The target is the KH type-2 domain of small ribosomal subunit protein uS3 from Haloquadratum walsbyi.

Target sequence: IDEFFADELGRAGYGGMDVAKTPMGTQIVLKAEKPGMVIGKGGKNIRKVTRELEDRFNLDDPQIDVQEVD

Starting nanobody, numbered sequentially along the chain: DVQLVESGGGLVQPGGSLRLSCAASGFTSSLRAMGWFRQAPGKEREFIGAINVNSGSTYYAVSEKGRFTISRDNSKNTLYLQMNSLRPEDTAVYYCAARTYLTKDYSNEDILEYWGQGTLVTVSS

A model of the two together, with the target as the first chain:
């Protein structure tokens, strides 16, 4: 998962992610230098990212929190 | 998909109070944040406040401190905006918005996924 997003989100300044599987589902904290670029207008890019997570990694309704790197 | 429907707008006198509702339907379990915006005639849309759906934490625009309160009824998937001490300058179309991800910036309307059609609030004597 981490290598995939390093390639896809490079322009947004991808800084890693924390993935946790819980009884309530998969929780993802995605860190980037430019959170707005990860999210995109109208959430267009983050919806694309979420769909790719679901399809490529068989995740069901992952909960994504986009945070700025320190 | 998620649908948002605002209600509760209308004509109110200065100094009055009004509570707006935003009913969410559809895939509401995916919602992570909801908020209120407004647009006065001839002006840009402005942020009022928002709530983190999971934590219940609320965030308000600095300009709206003390008069407006945001709350949410989790059992009904309904967001509320309580407006007190209304002024003619509060006249606007009020919009509910929502998103399915979290990020620190609650005020950026360009990244919101879902919008209601708006409810008109007119404050006039």
């Amino acid at each position: 998962i981490d290598e995939f997003f390093a390639d896809e989100l490079g322009r947004a300044g991808y800084g890693g992610m924390d993935v946790a599987k819980t009884p309530m589902g998969t929780q993802i904290v995605l860190k980037a230098e430019k959170p707005g670029m990860v999210i995109g207008k109208g959430g267009k890019n983050i919806r694309k990212v979420t769909r790719e997570l679901e399809d490529r990694f068989n995740l069901d309704d992952p909960q994504i929190d986009v945070q700025e790197v320190d | 998909d998620v649908q948002l429907v605002e209600s509760g707008g209308g004509l109110v006198q200065p100094g009055g109070s009004l509570r707006l509702s935003c009913a969410a339907s559809g895939f509401t379990s995916s919602l992570r944040a909801m908020g209120w915006f407004r647009q006065a005639p001839g002006k840009e849309r402005e942020f009022i406040g928002a709530i983190n759906v999971n934590s219940g934490s609320t965030y308000y625009a600095v300009s709206e401190k003390g008069r407006f309160t945001i709350s949410r009824d989790n059992s009904k998937n309904t967001l509320y905006l309580q407006m007190n001490s209304l002024r003619p300058e509060d006249t606007a179309v009020y919009y509910c918005a929502a998103r399915t991800y979290l990020t620190k910036d609650y005020s950026n309307e360009d990244i919101l996924e879902y919008w209601g059609q708006g409810t008109l609030v007119t404050v006039s004597s």

All structures and shifts in binding described here are computed predictions, and none has been confirmed by measurement.

## Step 1

Assume Leu102Val and Asp110Glu are introduced into the binder's CDR3 loop. Is binding predicted to drop?

Result: Yes, it is predicted to drop, and the starting design stays. There, binder Leu102 forms backbone-to-backbone hydrogen bonds with target Ile64 and Val66 and rests against Asp65, while binder Asp110 pairs its backbone with that of target Gly42. The variant cannot be placed reliably on the target, so its contacts offer no explanation.

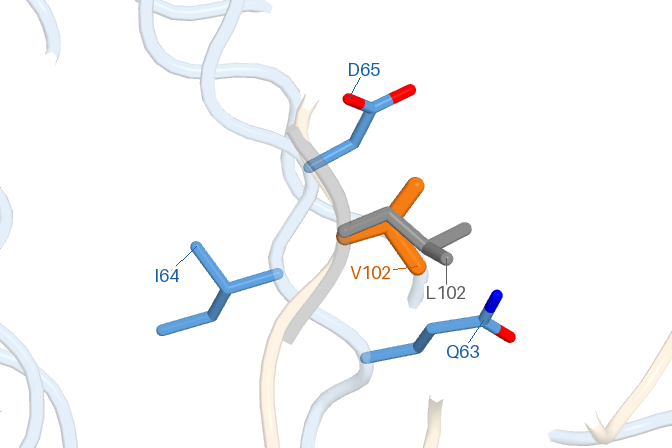
Leu102Val beside target Gln63, Ile64 and Asp65, with the old side chain gray, the new one orange and target residues blue. Here and below, any dashes link polar atoms that lie close in one sampled model; only those that persist from model to model count as bonds in the text.

## Step 2

If Leu102Arg and Leu112Tyr were adopted in CDR3, would they be worth keeping?

Result: Yes, predicted binding improves, and both are carried forward. Binder Arg102 keeps leucine's backbone bonds and its contact with target Asp65, where a positive charge may suit the acidic neighbor. Binder residue 112 only grazes target Gly42 before and after. Elsewhere, binder Ser30 gains hydrogen bonds to target Asp61, and binder Glu113 loses its packing against target Arg47 but keeps their salt bridge. Neither change can be credited alone.

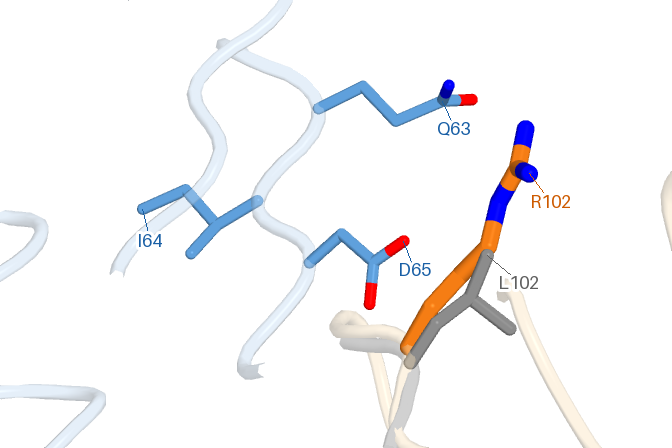
Leu102Arg beside target Gln63, Ile64 and Asp65.

## Step 3

If we introduce Ile111Ser and Glu113Asp in CDR3, should we expect the binder to improve?

Result: No, expect a large decline. In the best design so far, Ile111 lies against target Ile39 and Glu113 pairs with target Arg47, both on helices. The variant has no dependable modelled position. Serine offers less nonpolar surface and aspartate has a shorter reach, so either could weaken the hold on this region.

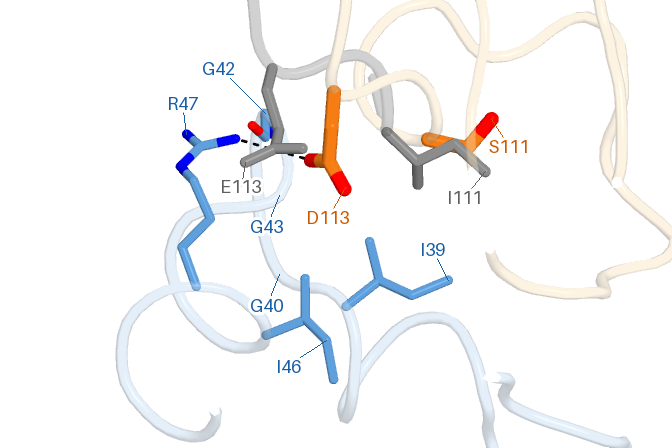
Ile111Ser and Glu113Asp near target Ile39, Ile46 and Arg47.

## Step 4

Assume Tyr101Phe and Glu113Gln are introduced in CDR3. Is binding predicted to drop?

Result: Yes, it is predicted to drop sharply, and no trustworthy complex emerges. Binder Tyr101 normally sits against target Ile39 and Ile46. Phenylalanine keeps its ring but lacks the hydroxyl, while glutamine keeps the length of binder Glu113 but lacks the charge that attracts target Arg47. This step alone cannot separate the two effects.

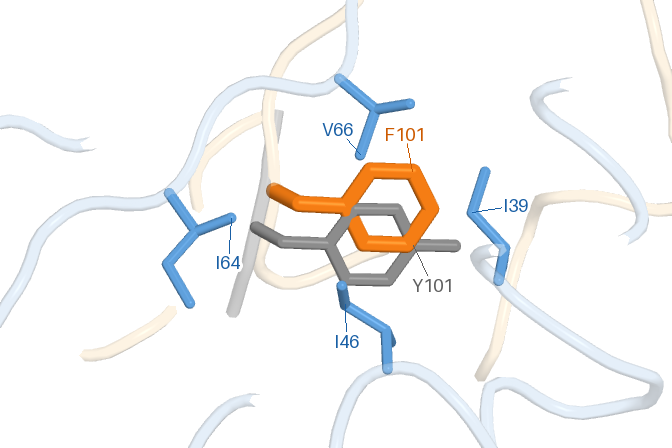
Tyr101Phe among target Ile39, Ile46, Ile64 and Val66.

## Step 5

If Tyr101Arg and Tyr114Phe were adopted in CDR3, would they be worth keeping?

Result: No, predicted binding declines steeply. Arginine puts a charge where the binder's ring meets nonpolar target Ile39 and Ile46, a plausible mismatch. Binder Tyr114 only brushes target Arg47 in the best design so far, but with the variant's placement uncertain, a cost from losing its hydroxyl cannot be excluded.

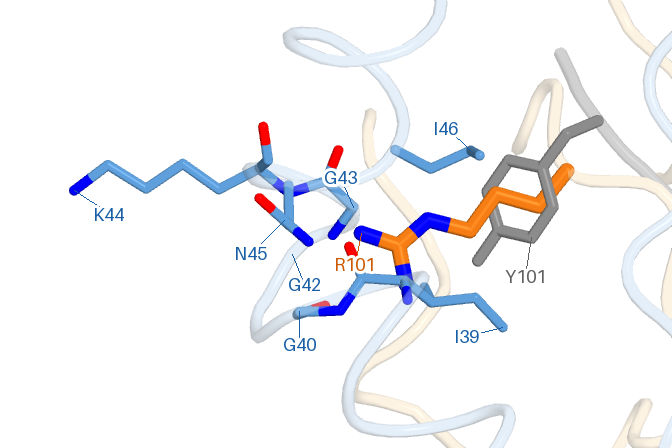
Tyr101Arg, laid onto the earlier design's pose, near target Ile39, Gly43 and Ile46.

## Step 6

If we introduce Tyr101Val and Glu113Asp, should we expect the binder to improve?

Result: No, expect much weaker binding, with no reliable arrangement to inspect. Both CDR3 side chains become shorter. Valine may cover target Ile39 and Ile46 less fully than tyrosine, and aspartate, though still negative, may struggle to reach target Arg47.

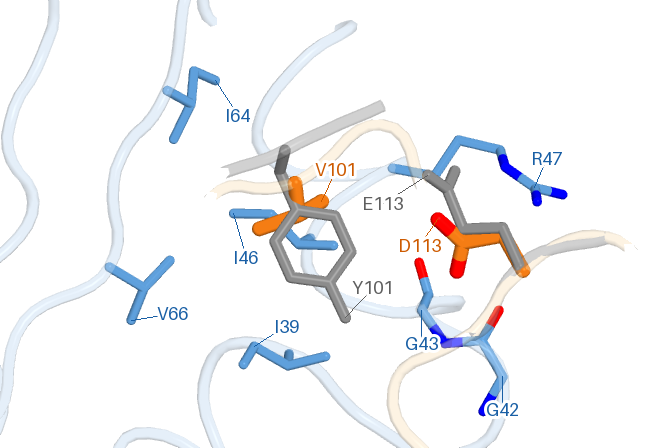
Tyr101Val and Glu113Asp, overlaid on the earlier design's pose, near target Ile39, Ile46 and Arg47.

## Step 7

Assume Arg32Tyr in CDR1 and Tyr101Ile in CDR3 are introduced. Is binding predicted to drop?

Result: Yes, it is predicted to drop a long way. Beforehand, binder Arg32 leans on target Gln63 and binder Tyr101 on target Ile39 and Ile46; afterward, the contacts are uncertain. Losing a flexible, positive side chain at 32 could matter, as could exchanging a flat ring for a branched chain at 101.

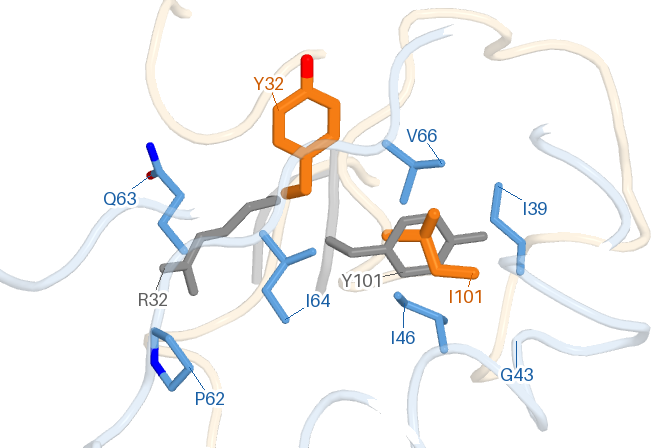
Arg32Tyr and Tyr101Ile, set on the earlier design's pose, near target Ile39, Ile46 and Gln63.

## Step 8

If Glu113Lys were adopted in CDR3, would it be worth keeping?

Result: No, predicted binding falls heavily, and here a single change is responsible. The variant has no convincing fit, but the chemistry suggests a cause: lysine replaces the binder's negative partner for target Arg47 with a positive one, turning a salt bridge into likely repulsion.

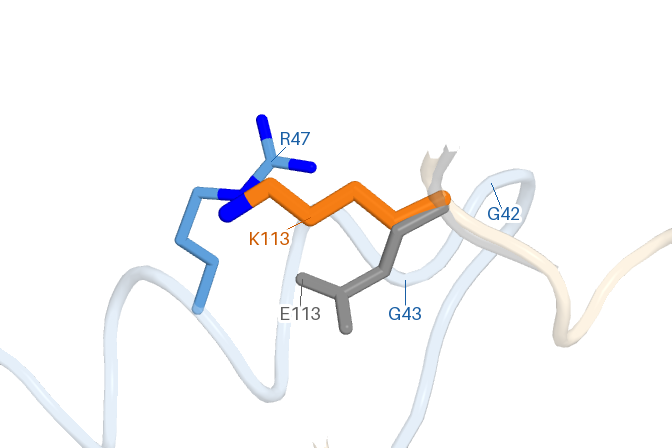
Glu113Lys, laid onto the earlier design's pose, near target Gly42, Gly43 and Arg47.

## Step 9

If we introduce Arg32His in CDR1, should we expect the binder to improve?

Result: No, expect a large decline. Binder Arg32 rests against target Gln63, a modest contact that hardly explains so big an effect, and the variant cannot be positioned with confidence. Histidine is shorter and mostly uncharged, so reach or charge may be what matters.

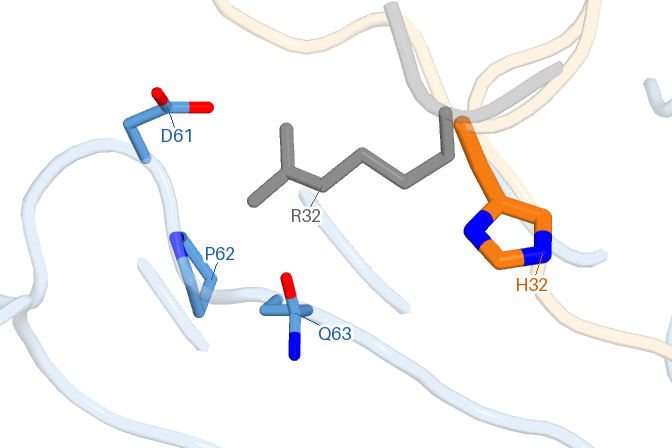
Arg32His, overlaid on the earlier design's pose, beside target Asp61, Pro62 and Gln63.

## Step 10

Assume Leu31Ile in CDR1 and Tyr101Phe in CDR3 are introduced. Is binding predicted to drop?

Result: No, it is predicted to stay about level, and the pair is not kept. Binder residue 31 makes no lasting target contact in either form. Binder Phe101 still meets target Ile39 and Ile46 and adds Ile64, while binder Ser30 loses its hydrogen bonds to target Asp61. The hydroxyl at 101 thus seems dispensable, which makes Glu113Gln the likelier cause of the decline in step 4.

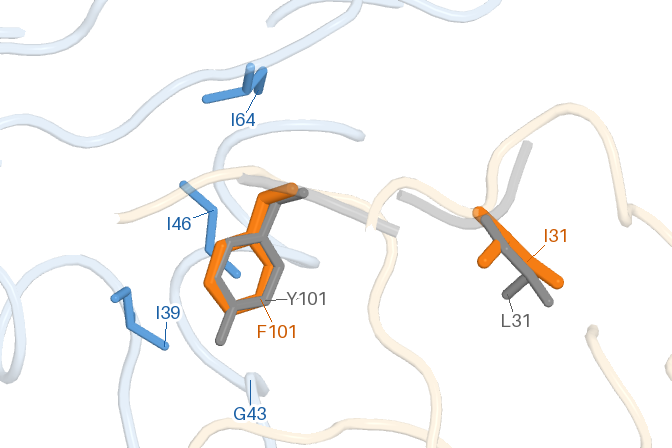
Leu31Ile and Tyr101Phe, shown with target Ile39, Ile46 and Ile64.

## Step 11

If Ser29Tyr were adopted in CDR1, would it be worth keeping?

Result: Not especially; predicted binding barely changes, so serine stays. Binder Ser29 only skims target Asp61, whereas tyrosine reaches target Thr50 and Glu54 and hydrogen-bonds to the latter. The added contacts bring no clear benefit, perhaps because these polar groups are equally well served by water.

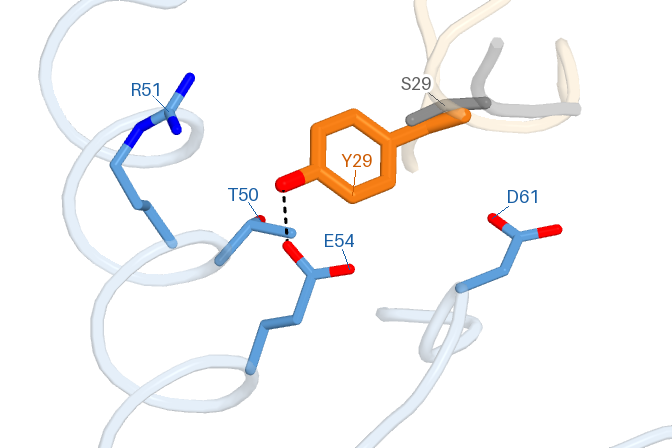
Ser29Tyr near target Thr50, Arg51, Glu54 and Asp61.

## Step 12

If we introduce Ile111Tyr in CDR3, should we expect the binder to improve?

Result: Yes, improvement is expected, and the change joins the best design so far. Binder Tyr111 keeps isoleucine's contact with target Ile39, extends over target Gly36 and hydrogen-bonds to its backbone. Glycine leaves the helix backbone exposed, which probably suits a flat ring with a polar tip.

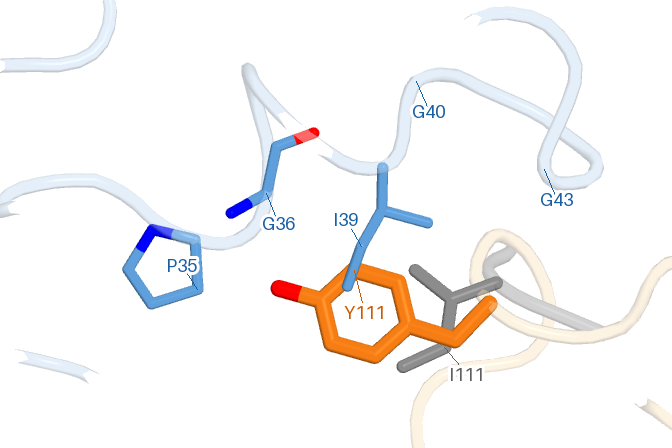
Ile111Tyr near target Pro35, Gly36 and Ile39.

## Step 13

Assume Arg102Thr and Tyr112Gln are introduced in CDR3. Is binding predicted to drop?

Result: No, it is predicted to rise, and both changes are kept. Binder Thr102 preserves the backbone pairing with target Ile64 and Val66, and hydrogen-bonds to Asp65 where arginine simply rested against it. Binder residue 112 still only grazes target Gly42.

Binder Arg32 also gains a salt bridge with target Asp61 and hydrogen bonds to the backbones of Asp61 and Pro62, while binder Tyr101 loses a contact with target Ile64 seen in the preceding best design. The new polar bonds may explain the gain, but neither change is tested alone.

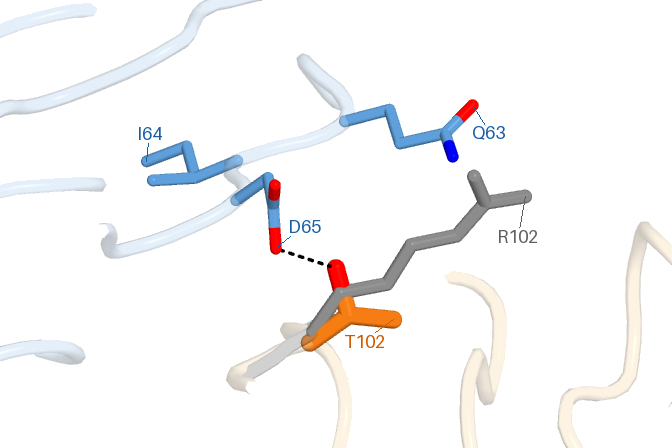
Arg102Thr beside target Gln63, Ile64 and Asp65.

## Step 14

If Arg32Leu in CDR1 and Tyr101Val in CDR3 were adopted, would they be worth keeping?

Result: No, predicted binding declines greatly. Binder Leu32 still touches target Gln63 but loses arginine's bonds to Asp61 and Pro62, and binder Ser30 also lets go of Asp61. Binder Val101 contacts target Ile39 and Ile46 and adds Ile64. Nearby, binder Thr103 loses target Ile39 and binder Glu113 picks up target Gly43. The broken polar network is a plausible cause, though the missing ring may contribute.

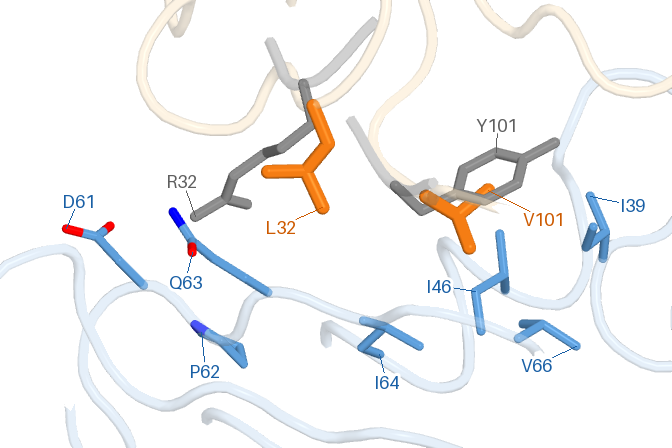
Arg32Leu and Tyr101Val near target Ile39, Ile46, Asp61 and Gln63.

## Step 15

If we introduce Thr103Ile in CDR3, should we expect the binder to improve?

Result: No, expect no meaningful change, and threonine stays. Both side chains lie against target Ile39 and Val66. Isoleucine gives up a hydrogen bond to the Val66 backbone and adds contact with target Pro35, while binder Tyr101 regains target Ile64. The extra nonpolar contact may roughly offset the lost bond.

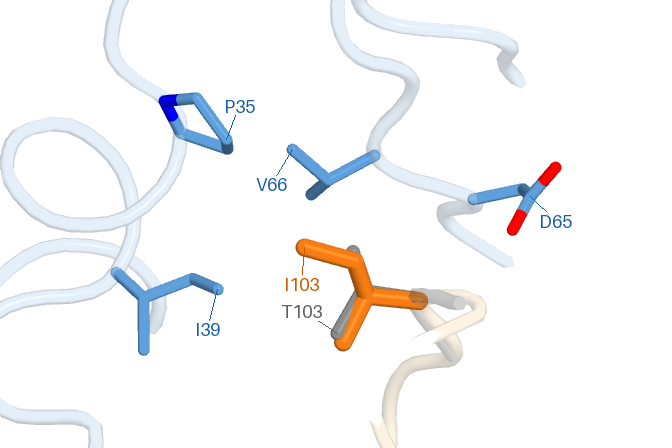
Thr103Ile near target Pro35, Ile39 and Val66.

## Step 16

Assume Tyr101Asn and Tyr111His are introduced in CDR3. Is binding predicted to drop?

Result: Yes, it is predicted to drop steeply, leaving no credible model of the complex. In the best design so far, both tyrosines touch target Ile39, with Tyr101 also covering target Ile46 and Tyr111 covering target Gly36. Smaller, more polar replacements probably match this nonpolar surface poorly, though their separate effects are unknown.

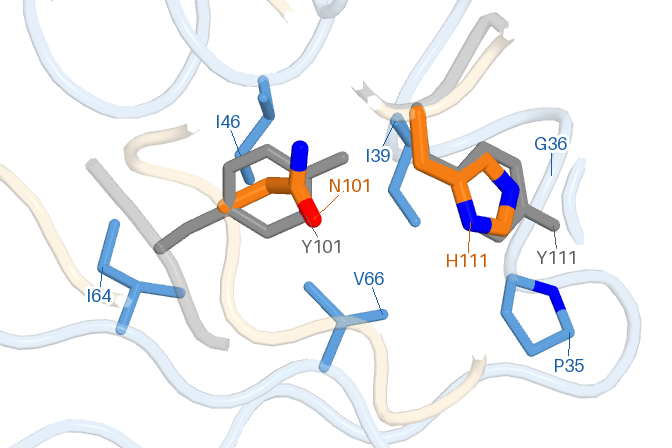
Tyr101Asn and Tyr111His, set on the earlier design's pose, near target Gly36, Ile39 and Ile46.

## Step 17

If Arg32Phe in CDR1 and Thr100Asp in CDR3 were adopted, would they be worth keeping?

Result: No, predicted binding is far weaker, and the variant's placement is unresolved. Phenylalanine cannot supply the salt bridge and hydrogen bonds that binder Arg32 offers the target's Asp61 and Pro62 loop. Binder Thr100 has no consistent target contact, but a new charge there could still disturb CDR3.

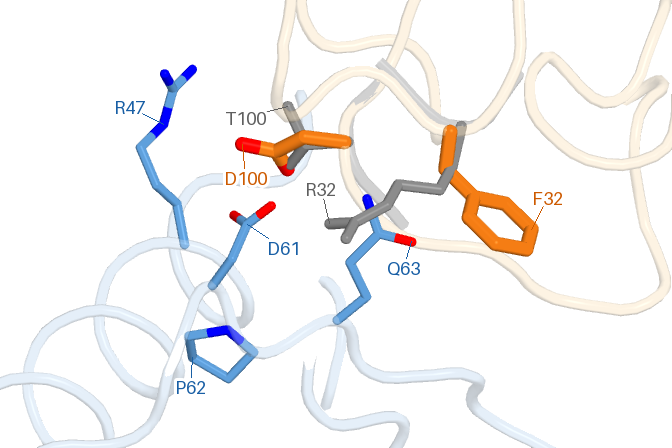
Arg32Phe and Thr100Asp near target Arg47, Asp61, Pro62 and Gln63.

## The best design overall

The design from step 13 is the best, with predicted binding far better than the start and an interface modelled with moderate confidence. Its net changes are Leu102Thr, Ile111Tyr and Leu112Gln.

Final sequence: DVQLVESGGGLVQPGGSLRLSCAASGFTSSLRAMGWFRQAPGKEREFIGAINVNSGSTYYAVSEKGRFTISRDNSKNTLYLQMNSLRPEDTAVYYCAARTYTTKDYSNEDYQEYWGQGTLVTVSS

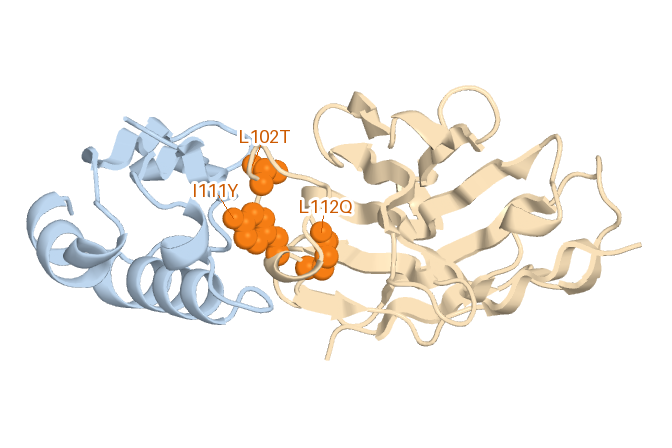
The whole final complex, with the target pale blue, the binder pale orange and side chains that differ from the start as orange spheres.

## What this target wants from a binder

The predictions favor aromatic rings over the target's helical patch of Gly36, Ile39 and Ile46: tyrosine at binder position 111, and tyrosine or apparently phenylalanine at 101. Along the target's strand, they favor backbone pairing from binder position 102 to Ile64 and Val66, with threonine also bonding to Asp65. Binder position 103 accepts threonine or isoleucine.

They also favor complementary charges around this core: binder Glu113 facing target Arg47, and binder Arg32, supported by Ser30, facing target Asp61.

The clearest things to avoid are lysine at binder position 113 and histidine at 32, each of which sharply lowers predicted binding alone. Every other replacement at those positions, and every nonaromatic residue tried at 101, also fares badly, though always alongside a second change. Extra contacts, such as those of binder Tyr29, do not by themselves ensure a predicted gain.